# Designing a minibinder against an alkyl sulfatase C-terminal domain-containing protein

The starting design is a 65-residue minibinder that lays two helices against an alkyl sulfatase C-terminal domain-containing protein from Methanomicrobia. Every structure and binding effect described here is a model's prediction, not an experimental finding.

The target sequence, possibly one domain of the protein: MKITPGGFGAIDDHFVPFMPISDLLRIMAVRLNATKSLDKDMIVALSLTDMKNRAEPSDYSLHIRTGILEALPKEAETAEFTVATDSLVWKNLGLGKLDPHEAVEKGEVTITGGEPEAFYEFLGLFN

The starting binder: SELENILRRYERQEEEESEFYYSFSSSSSSSSSNDYVYYFITIRAFIKKFLRENFRNVLKRYERR

This is the structural model for those sequences.
């Protein structure tokens, strides 16, 4: 089975619920377009709403800097905006399986501290 | 450098998660569970390979600027 940097969306859907968030965030780091993000320095807060009874943290700091995504399991101290969503929705977004416009329109993703357009632009940094 | 530290941090985090998954998966003997373990080992190998390649490519682009 071959996977390319932009082809992680070929992962079988029924395995996605079993993928840890840390793997998903590393996949997003692989998918980050270096040319589009080389001059970026921005932090986005991720808040996973379904993690209170799970082994993984619910809050992540997503720091894009010099073409690199650094995802840390901590509250972001300063962030351009916060994304609130459940982990399955986030995994489907990060794998390119779910349209972010549809997710926001359906209320599956909540953006606070910024506009949904900033969220779409953020996800547009990924291949 | 700081970029190298970020890469080492990602590699260490993957290593710790792999140990957790091996421990969790070894408590299951179903063939479906074995398929999940193989799937995630394969996926993580691709993640590690591409992350290192992307880091090196970013460094080269940054140094040329």

The binder's first helix runs past target S22, R26 and the strand residues R65 and E70. Its second helix crosses a hydrophobic surface that includes target F8, F15, F18, I27 and V30, and ends near target T35 and L38. Each step changes the working design, the best binder so far, and is compared with it.

## Contacts along both helices

Could you assess whether E2W, Y10L, F40I and R44N together make a better or a worse binder? A worse one, the model predicts. Binder E2 and R44 had formed salt bridges with target R65 and D23, Y10 had hydrogen-bonded to the backbone of target L69 through A71, and F40 had rested on target F15, F18 and M19. The variant has no reliable placement, so the blame cannot be apportioned.

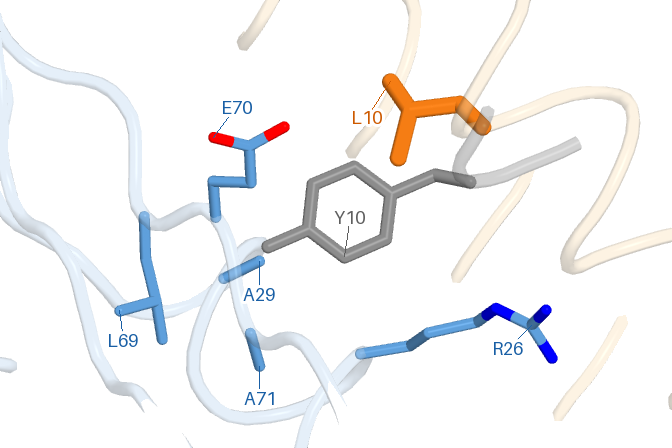
Y10L laid onto the earlier design's pose near target R26 and L69 through A71, with the old side chain gray, the new one orange and target residues blue. Each close-up shows one of several predicted models, with close polar atoms joined by dashes; the text follows the consensus of the predictions, so the two can differ.

Do I6L, Y10D, F46A and R61L compromise recognition of the target? Yes, predicted recognition is compromised. Binder I6 had touched target E70, F46 had covered target K2 and I3, and R61 had hydrogen-bonded to target T35. Aspartate at binder position 10 would put a negative charge near target E70, a possible cost, though the model cannot dock this variant with confidence.

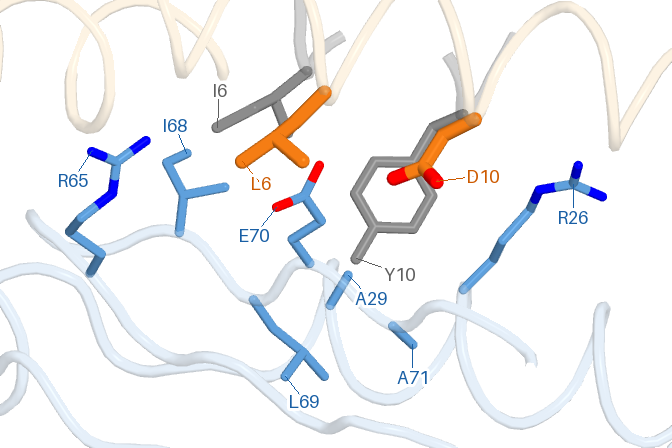
Y10D and I6L laid onto the earlier design's pose, with target R26, I68, L69 and E70.

Do E14Y, Y21G, F46L and V58R reduce how well the binder holds on? Yes, the modelled hold is reduced. The original residues had met target R26, P20, I3 and I68, respectively. Glycine tends to loosen a helix, and arginine may fit poorly where valine lay against target G67 and I68, but the pose is too uncertain to confirm either idea.

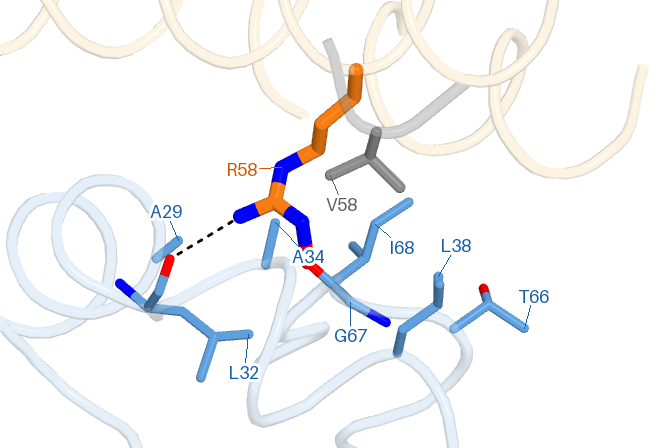
V58R with target L38, T66, G67 and I68.

What do E14D and E17N do to recognition? It is predicted to suffer. These first-helix glutamates had reached target R26 and S22. Both replacements are shorter and less inclined to form a helix, which may matter, although no dependable pose emerges.

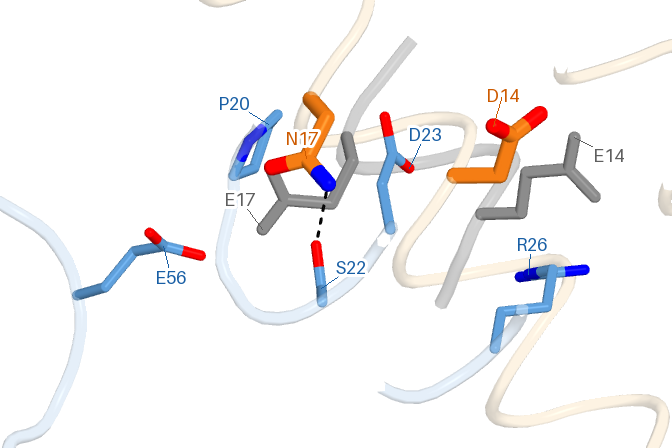
E17N and E14D with target S22, D23 and R26.

Do E14R and R44M make this a better or a worse binder? The prediction is a worse binder, with its placement unresolved. Arginine at binder position 14 would face the like-charged target R26, while methionine cannot keep binder R44's salt bridge to target D23. Either could be responsible.

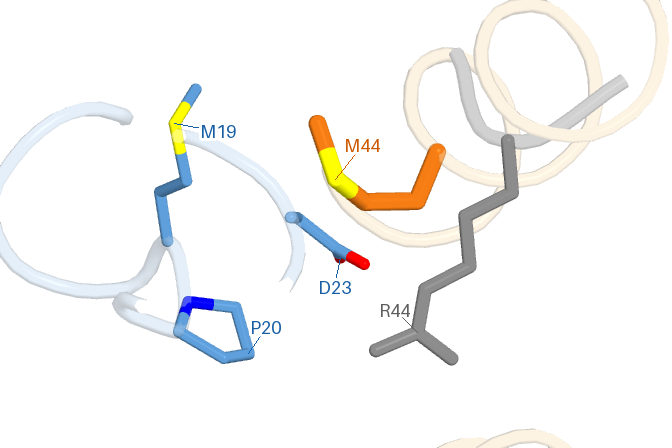
R44M with target M19, P20 and D23.

Do E2L and Y39A compromise recognition? Yes, according to the model, which finds no convincing pose. Leucine gives up the salt bridge to target R65, and alanine removes a ring that lay across target M1, I11 and F15. Their separate effects are unknown.

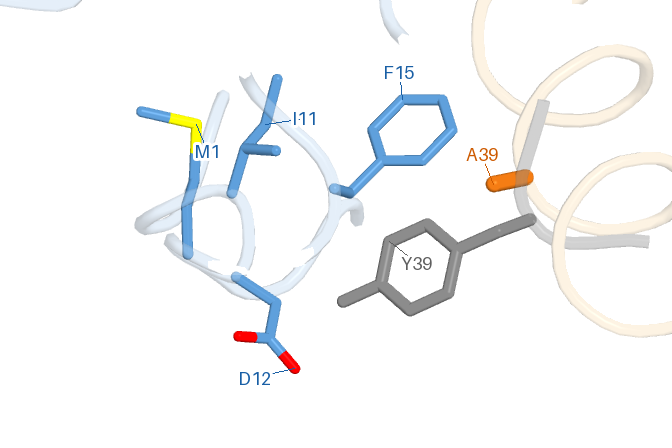
Y39A with target M1, I11 and F15.

Through all of this, the starting binder remains the working design.

## The middle of the second helix

May I ask whether N54H reduces the binder's hold? No, the predicted hold becomes firmer, and the change is carried forward. Asparagine had hydrogen-bonded to the backbone of target V30. Histidine instead bonds to the backbone of target G67 and leans on target L32, so a ring that can both pack and hydrogen-bond seems to suit this spot. Elsewhere, binder L3 meets target I68 and binder E17 forms a salt bridge with target R26, while binder Y10 loses its contact with target E70 and its packing on L69.

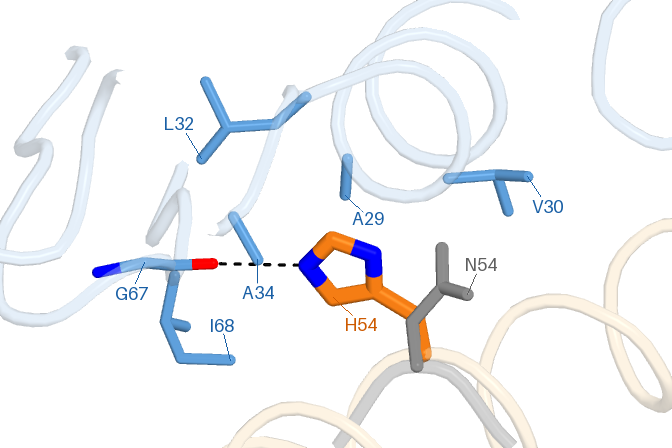
N54H with target V30, L32 and G67.

Can you work out the effect of I47F on recognition? Predicted recognition suffers badly, and the change is dropped. Binder I47 had nestled among target F8, R26 and I27. With phenylalanine the model cannot settle on a pose, which suggests the rigid ring is too bulky for this space.

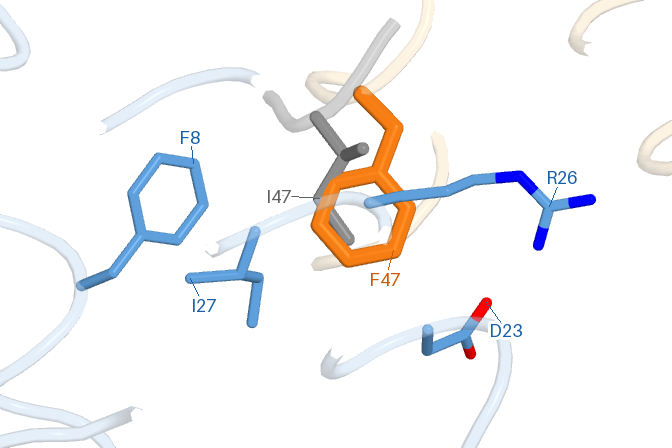
I47F with target F8, R26 and I27.

Do Q13H and H54N give a better or a worse binder? A far worse one, as computed, so neither is kept. Binder Q13 had hydrogen-bonded to target R26, and H54 had linked target L32 and G67. No trustworthy pose remains. Reversing the histidine gain plausibly hurts, though Q13H may contribute.

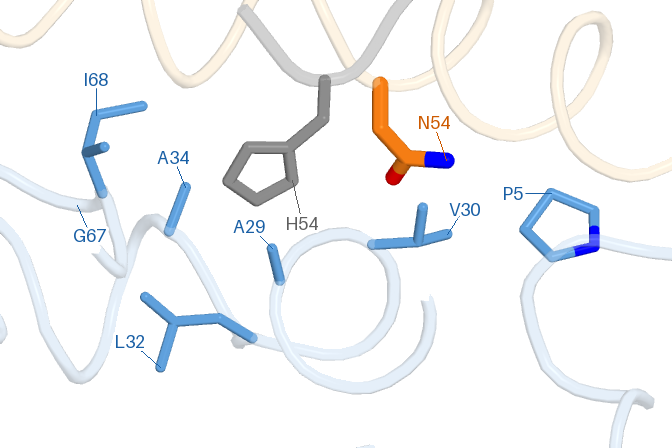
H54N laid onto the earlier design's pose, with target V30, L32 and G67.

Do I47L and Y62L compromise recognition? No, predicted recognition improves, and both join the working design. Leucine at binder position 47 keeps target F8, R26 and I27 and also reaches D23, so the site appears to accept a reshaped aliphatic side chain. Binder L62 rests on target L38, where tyrosine had no lasting contact. Binder R61 also gains target A34, and binder Y10 a backbone hydrogen bond with target R26. The credit cannot be divided between the changes.

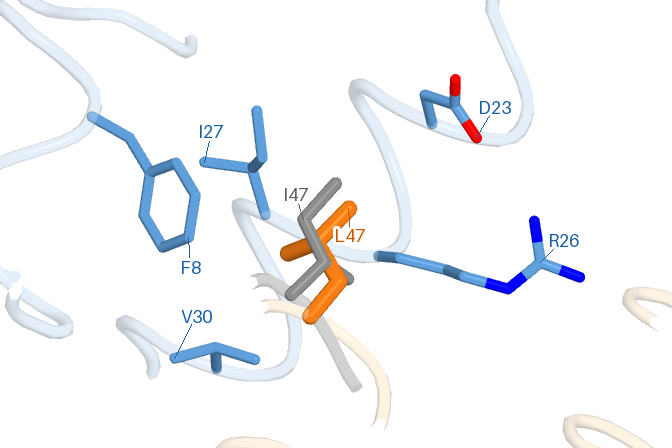
I47L with target F8, D23, R26 and I27.

Does H54M reduce how well the binder holds on? Yes, the predicted hold is greatly reduced, and histidine stays. Methionine touches target A29 but gives up both the packing on target L32 and the bond to the G67 backbone. Binder L47 and L51 pick up contacts with target V30 and R26, evidently without compensating. Hydrophobic bulk alone seems insufficient here.

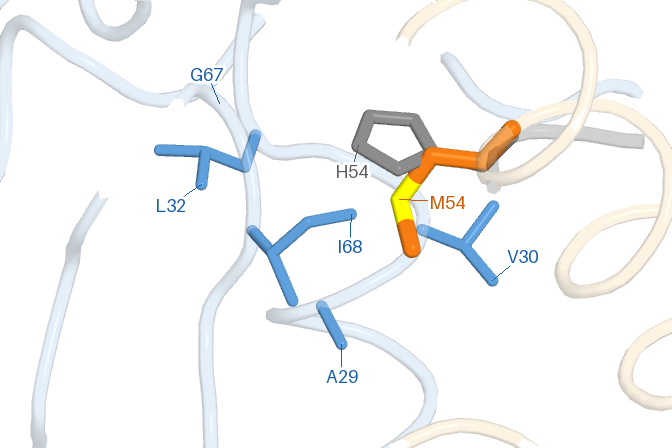
H54M with target A29, L32 and G67.

## Side chains around target R26 and V30

I wonder how Y10I affects recognition. It suffers in the prediction, so tyrosine is retained. Binder Y10 had lain against target R26 and hydrogen-bonded to the backbone of target L69 and A71. Isoleucine, shorter and without a hydroxyl, only grazes L69, and binder I6 loses target I68. Tyrosine's reach and polar tip probably both matter, consistent with the earlier leucine and aspartate variants.

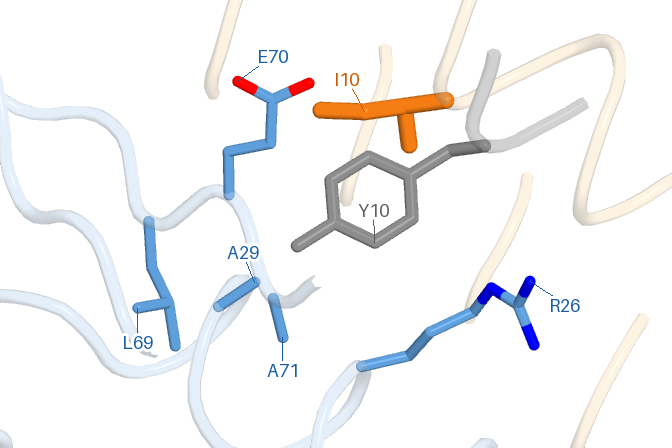
Y10I with target R26, L69 and A71.

Would you expect F50I and R61Q to make a better or a worse binder? The model gives a worse binder, and both are set aside. Binder F50 had spread over target I3, T4, P5, F8 and V30, whereas isoleucine keeps only V30. Glutamine at binder position 61 loses the hydrogen bond to target T35 and scarcely brushes that helix. Either change could account for the decline.

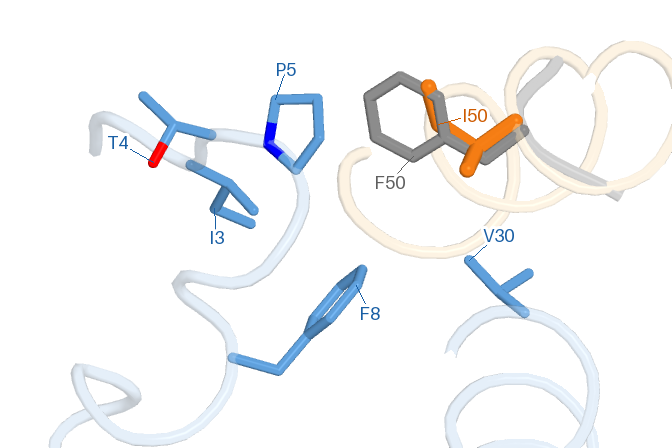
F50I with target I3, T4, P5, F8 and V30.

Do I43L and F50A compromise recognition? No, modelled recognition improves, and both are adopted. Alanine also keeps only target V30, so losing the ring need not be costly. Binder I43 had hardly reached target F8 and I11, but leucine settles on target I3, and binder F46 gains target F8. Neighbours thus appear to take over surface that F50 had covered. Binder L51 also gains target R26, while binder L47 loses target D23 and Y10 its backbone bond with target R26. Neither change is tested alone.

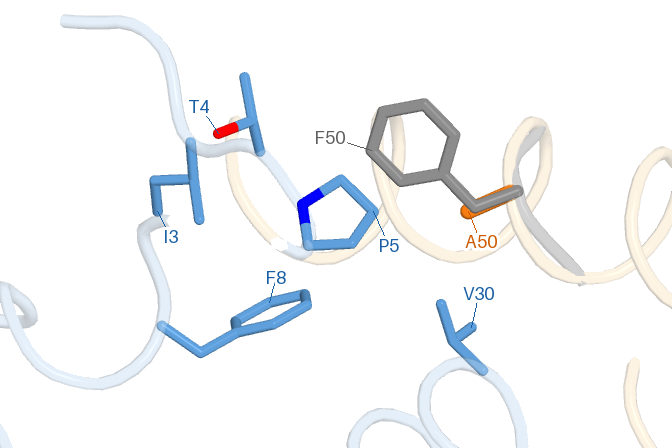
F50A with target I3, F8 and V30.

## The first helix and the target's N-terminal patch

Do E2R, F24R, D35E and Y39F reduce the binder's hold? No, the computed hold becomes firmer, and all are carried forward. Binder R2 trades a salt bridge with target R65 for packing against it and a hydrogen bond to target T66, despite the like charges. Binder E35 newly reaches target F15, and binder F39 keeps tyrosine's contacts with target M1, I11 and F15, so the hydroxyl looks dispensable. Binder position 24 has no steady partner before or after, while Y10 gains target A29. The contacts do not single out a cause.

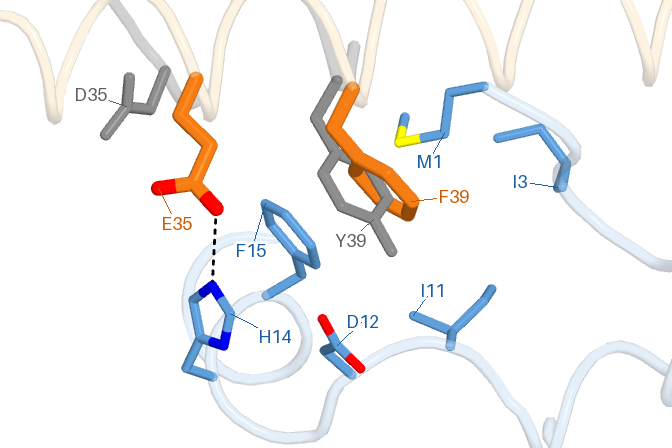
Y39F and D35E with target M1, I11 and F15.

Could you help me judge the effect of I6L and L51T on recognition? It is predicted to suffer severely, and neither is kept. Leucine at binder position 6 retains target E70 but loses I68. Binder L51 had covered target R26, A29 and V30, which the smaller, polar threonine largely vacates. Binder R9 loses target L72, and Y10 loses target A29 and its bond to A71. Thinner packing plausibly outweighs a new salt bridge between binder E14 and target R26.

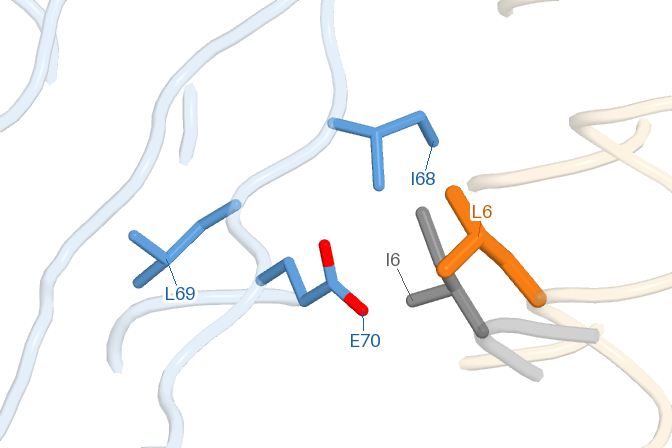
I6L with target I68, L69 and E70.

Do R2Y, Q13S, Y36E and Y38V turn this into a better or a worse binder? A worse binder is predicted, so the working design stands. Binder Y2 still lies on target R65 but loses the bond to T66, while binder S13 hydrogen-bonds to target R26, which glutamine had by now only skimmed. Binder Y36 and Y38 had both packed on and bonded to the backbone of target H14 and M1, respectively. Glutamate keeps only target F15 and F18, and valine makes no steady contact. The lost hydrogen bonds are a plausible shared cause.

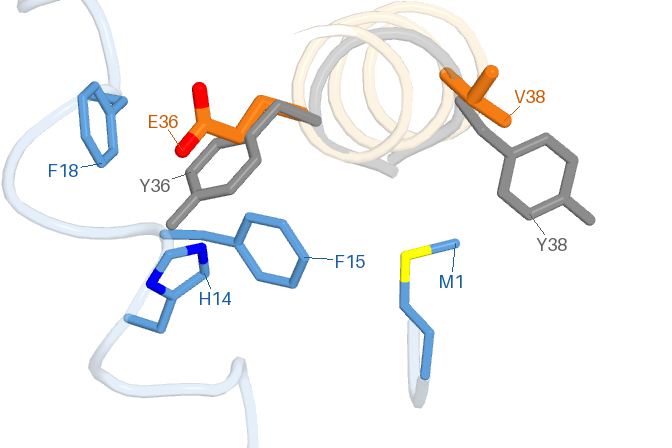
Y36E and Y38V with target M1, H14, F15 and F18.

Do R9K and E17K compromise recognition? Yes, predicted recognition is compromised, and both are discarded. Binder K9 exchanges packing on target L72 for a salt bridge with target E70. Binder K17 keeps the hydrogen bond to target S22 and ends the like-charge pairing with target D23, but forfeits the salt bridge to target R26. These trades apparently cost more than they return.

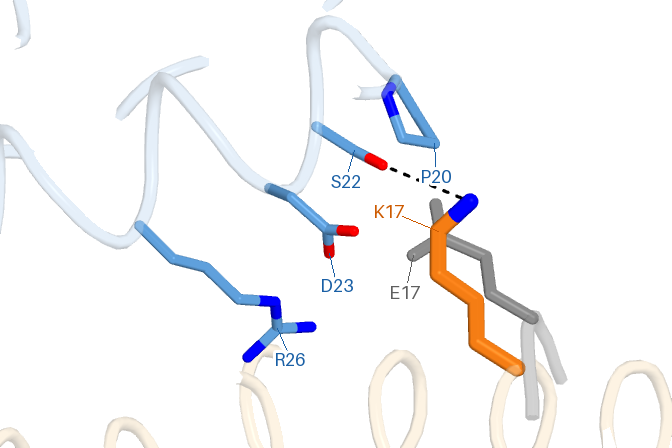
E17K with target S22, D23 and R26.

## The whole interface

The best design overall carries E2R, F24R, D35E, Y39F, I43L, I47L, F50A, N54H and Y62L. It is predicted to bind far better than the start, with a confidently modelled interface.

Its sequence: SRLENILRRYERQEEEESEFYYSRSSSSSSSSSNEYVYFFITLRAFLKKALREHFRNVLKRLERR

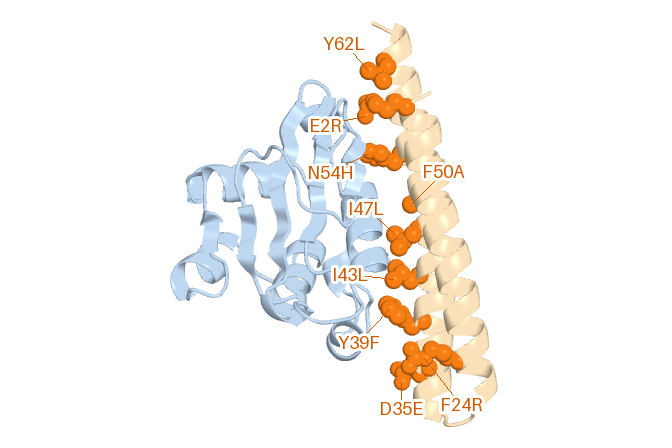
The final complex, with the target pale blue, the binder pale orange and side chains that differ from the start as orange spheres.

The clearest preferences come from single changes. The predictions favor histidine at binder position 54, packing on target L32 and bonding to the G67 backbone, over asparagine or methionine. They favor tyrosine at binder position 10, reaching from target R26 to the backbone of L69 and A71. At binder position 47, among target F8, R26 and I27, they favor leucine or isoleucine and strongly disfavor phenylalanine.

Grouped changes give more tentative guidance. The predictions favor aromatic binder residues at 36, 38, 39 and 40 over target M1, F15 and F18, and leucines at 43, 51 and 62 against target I3, V30 and L38. Alanine can serve at binder position 50 when L43 and F46 cover the neighbouring surface. They also favor keeping binder I6 on target I68, binder E17 and R44 opposite target R26 and D23, and binder R61 on target T35. Avoid stripping backbone hydrogen bonds, or giving up packing merely to gain a salt bridge.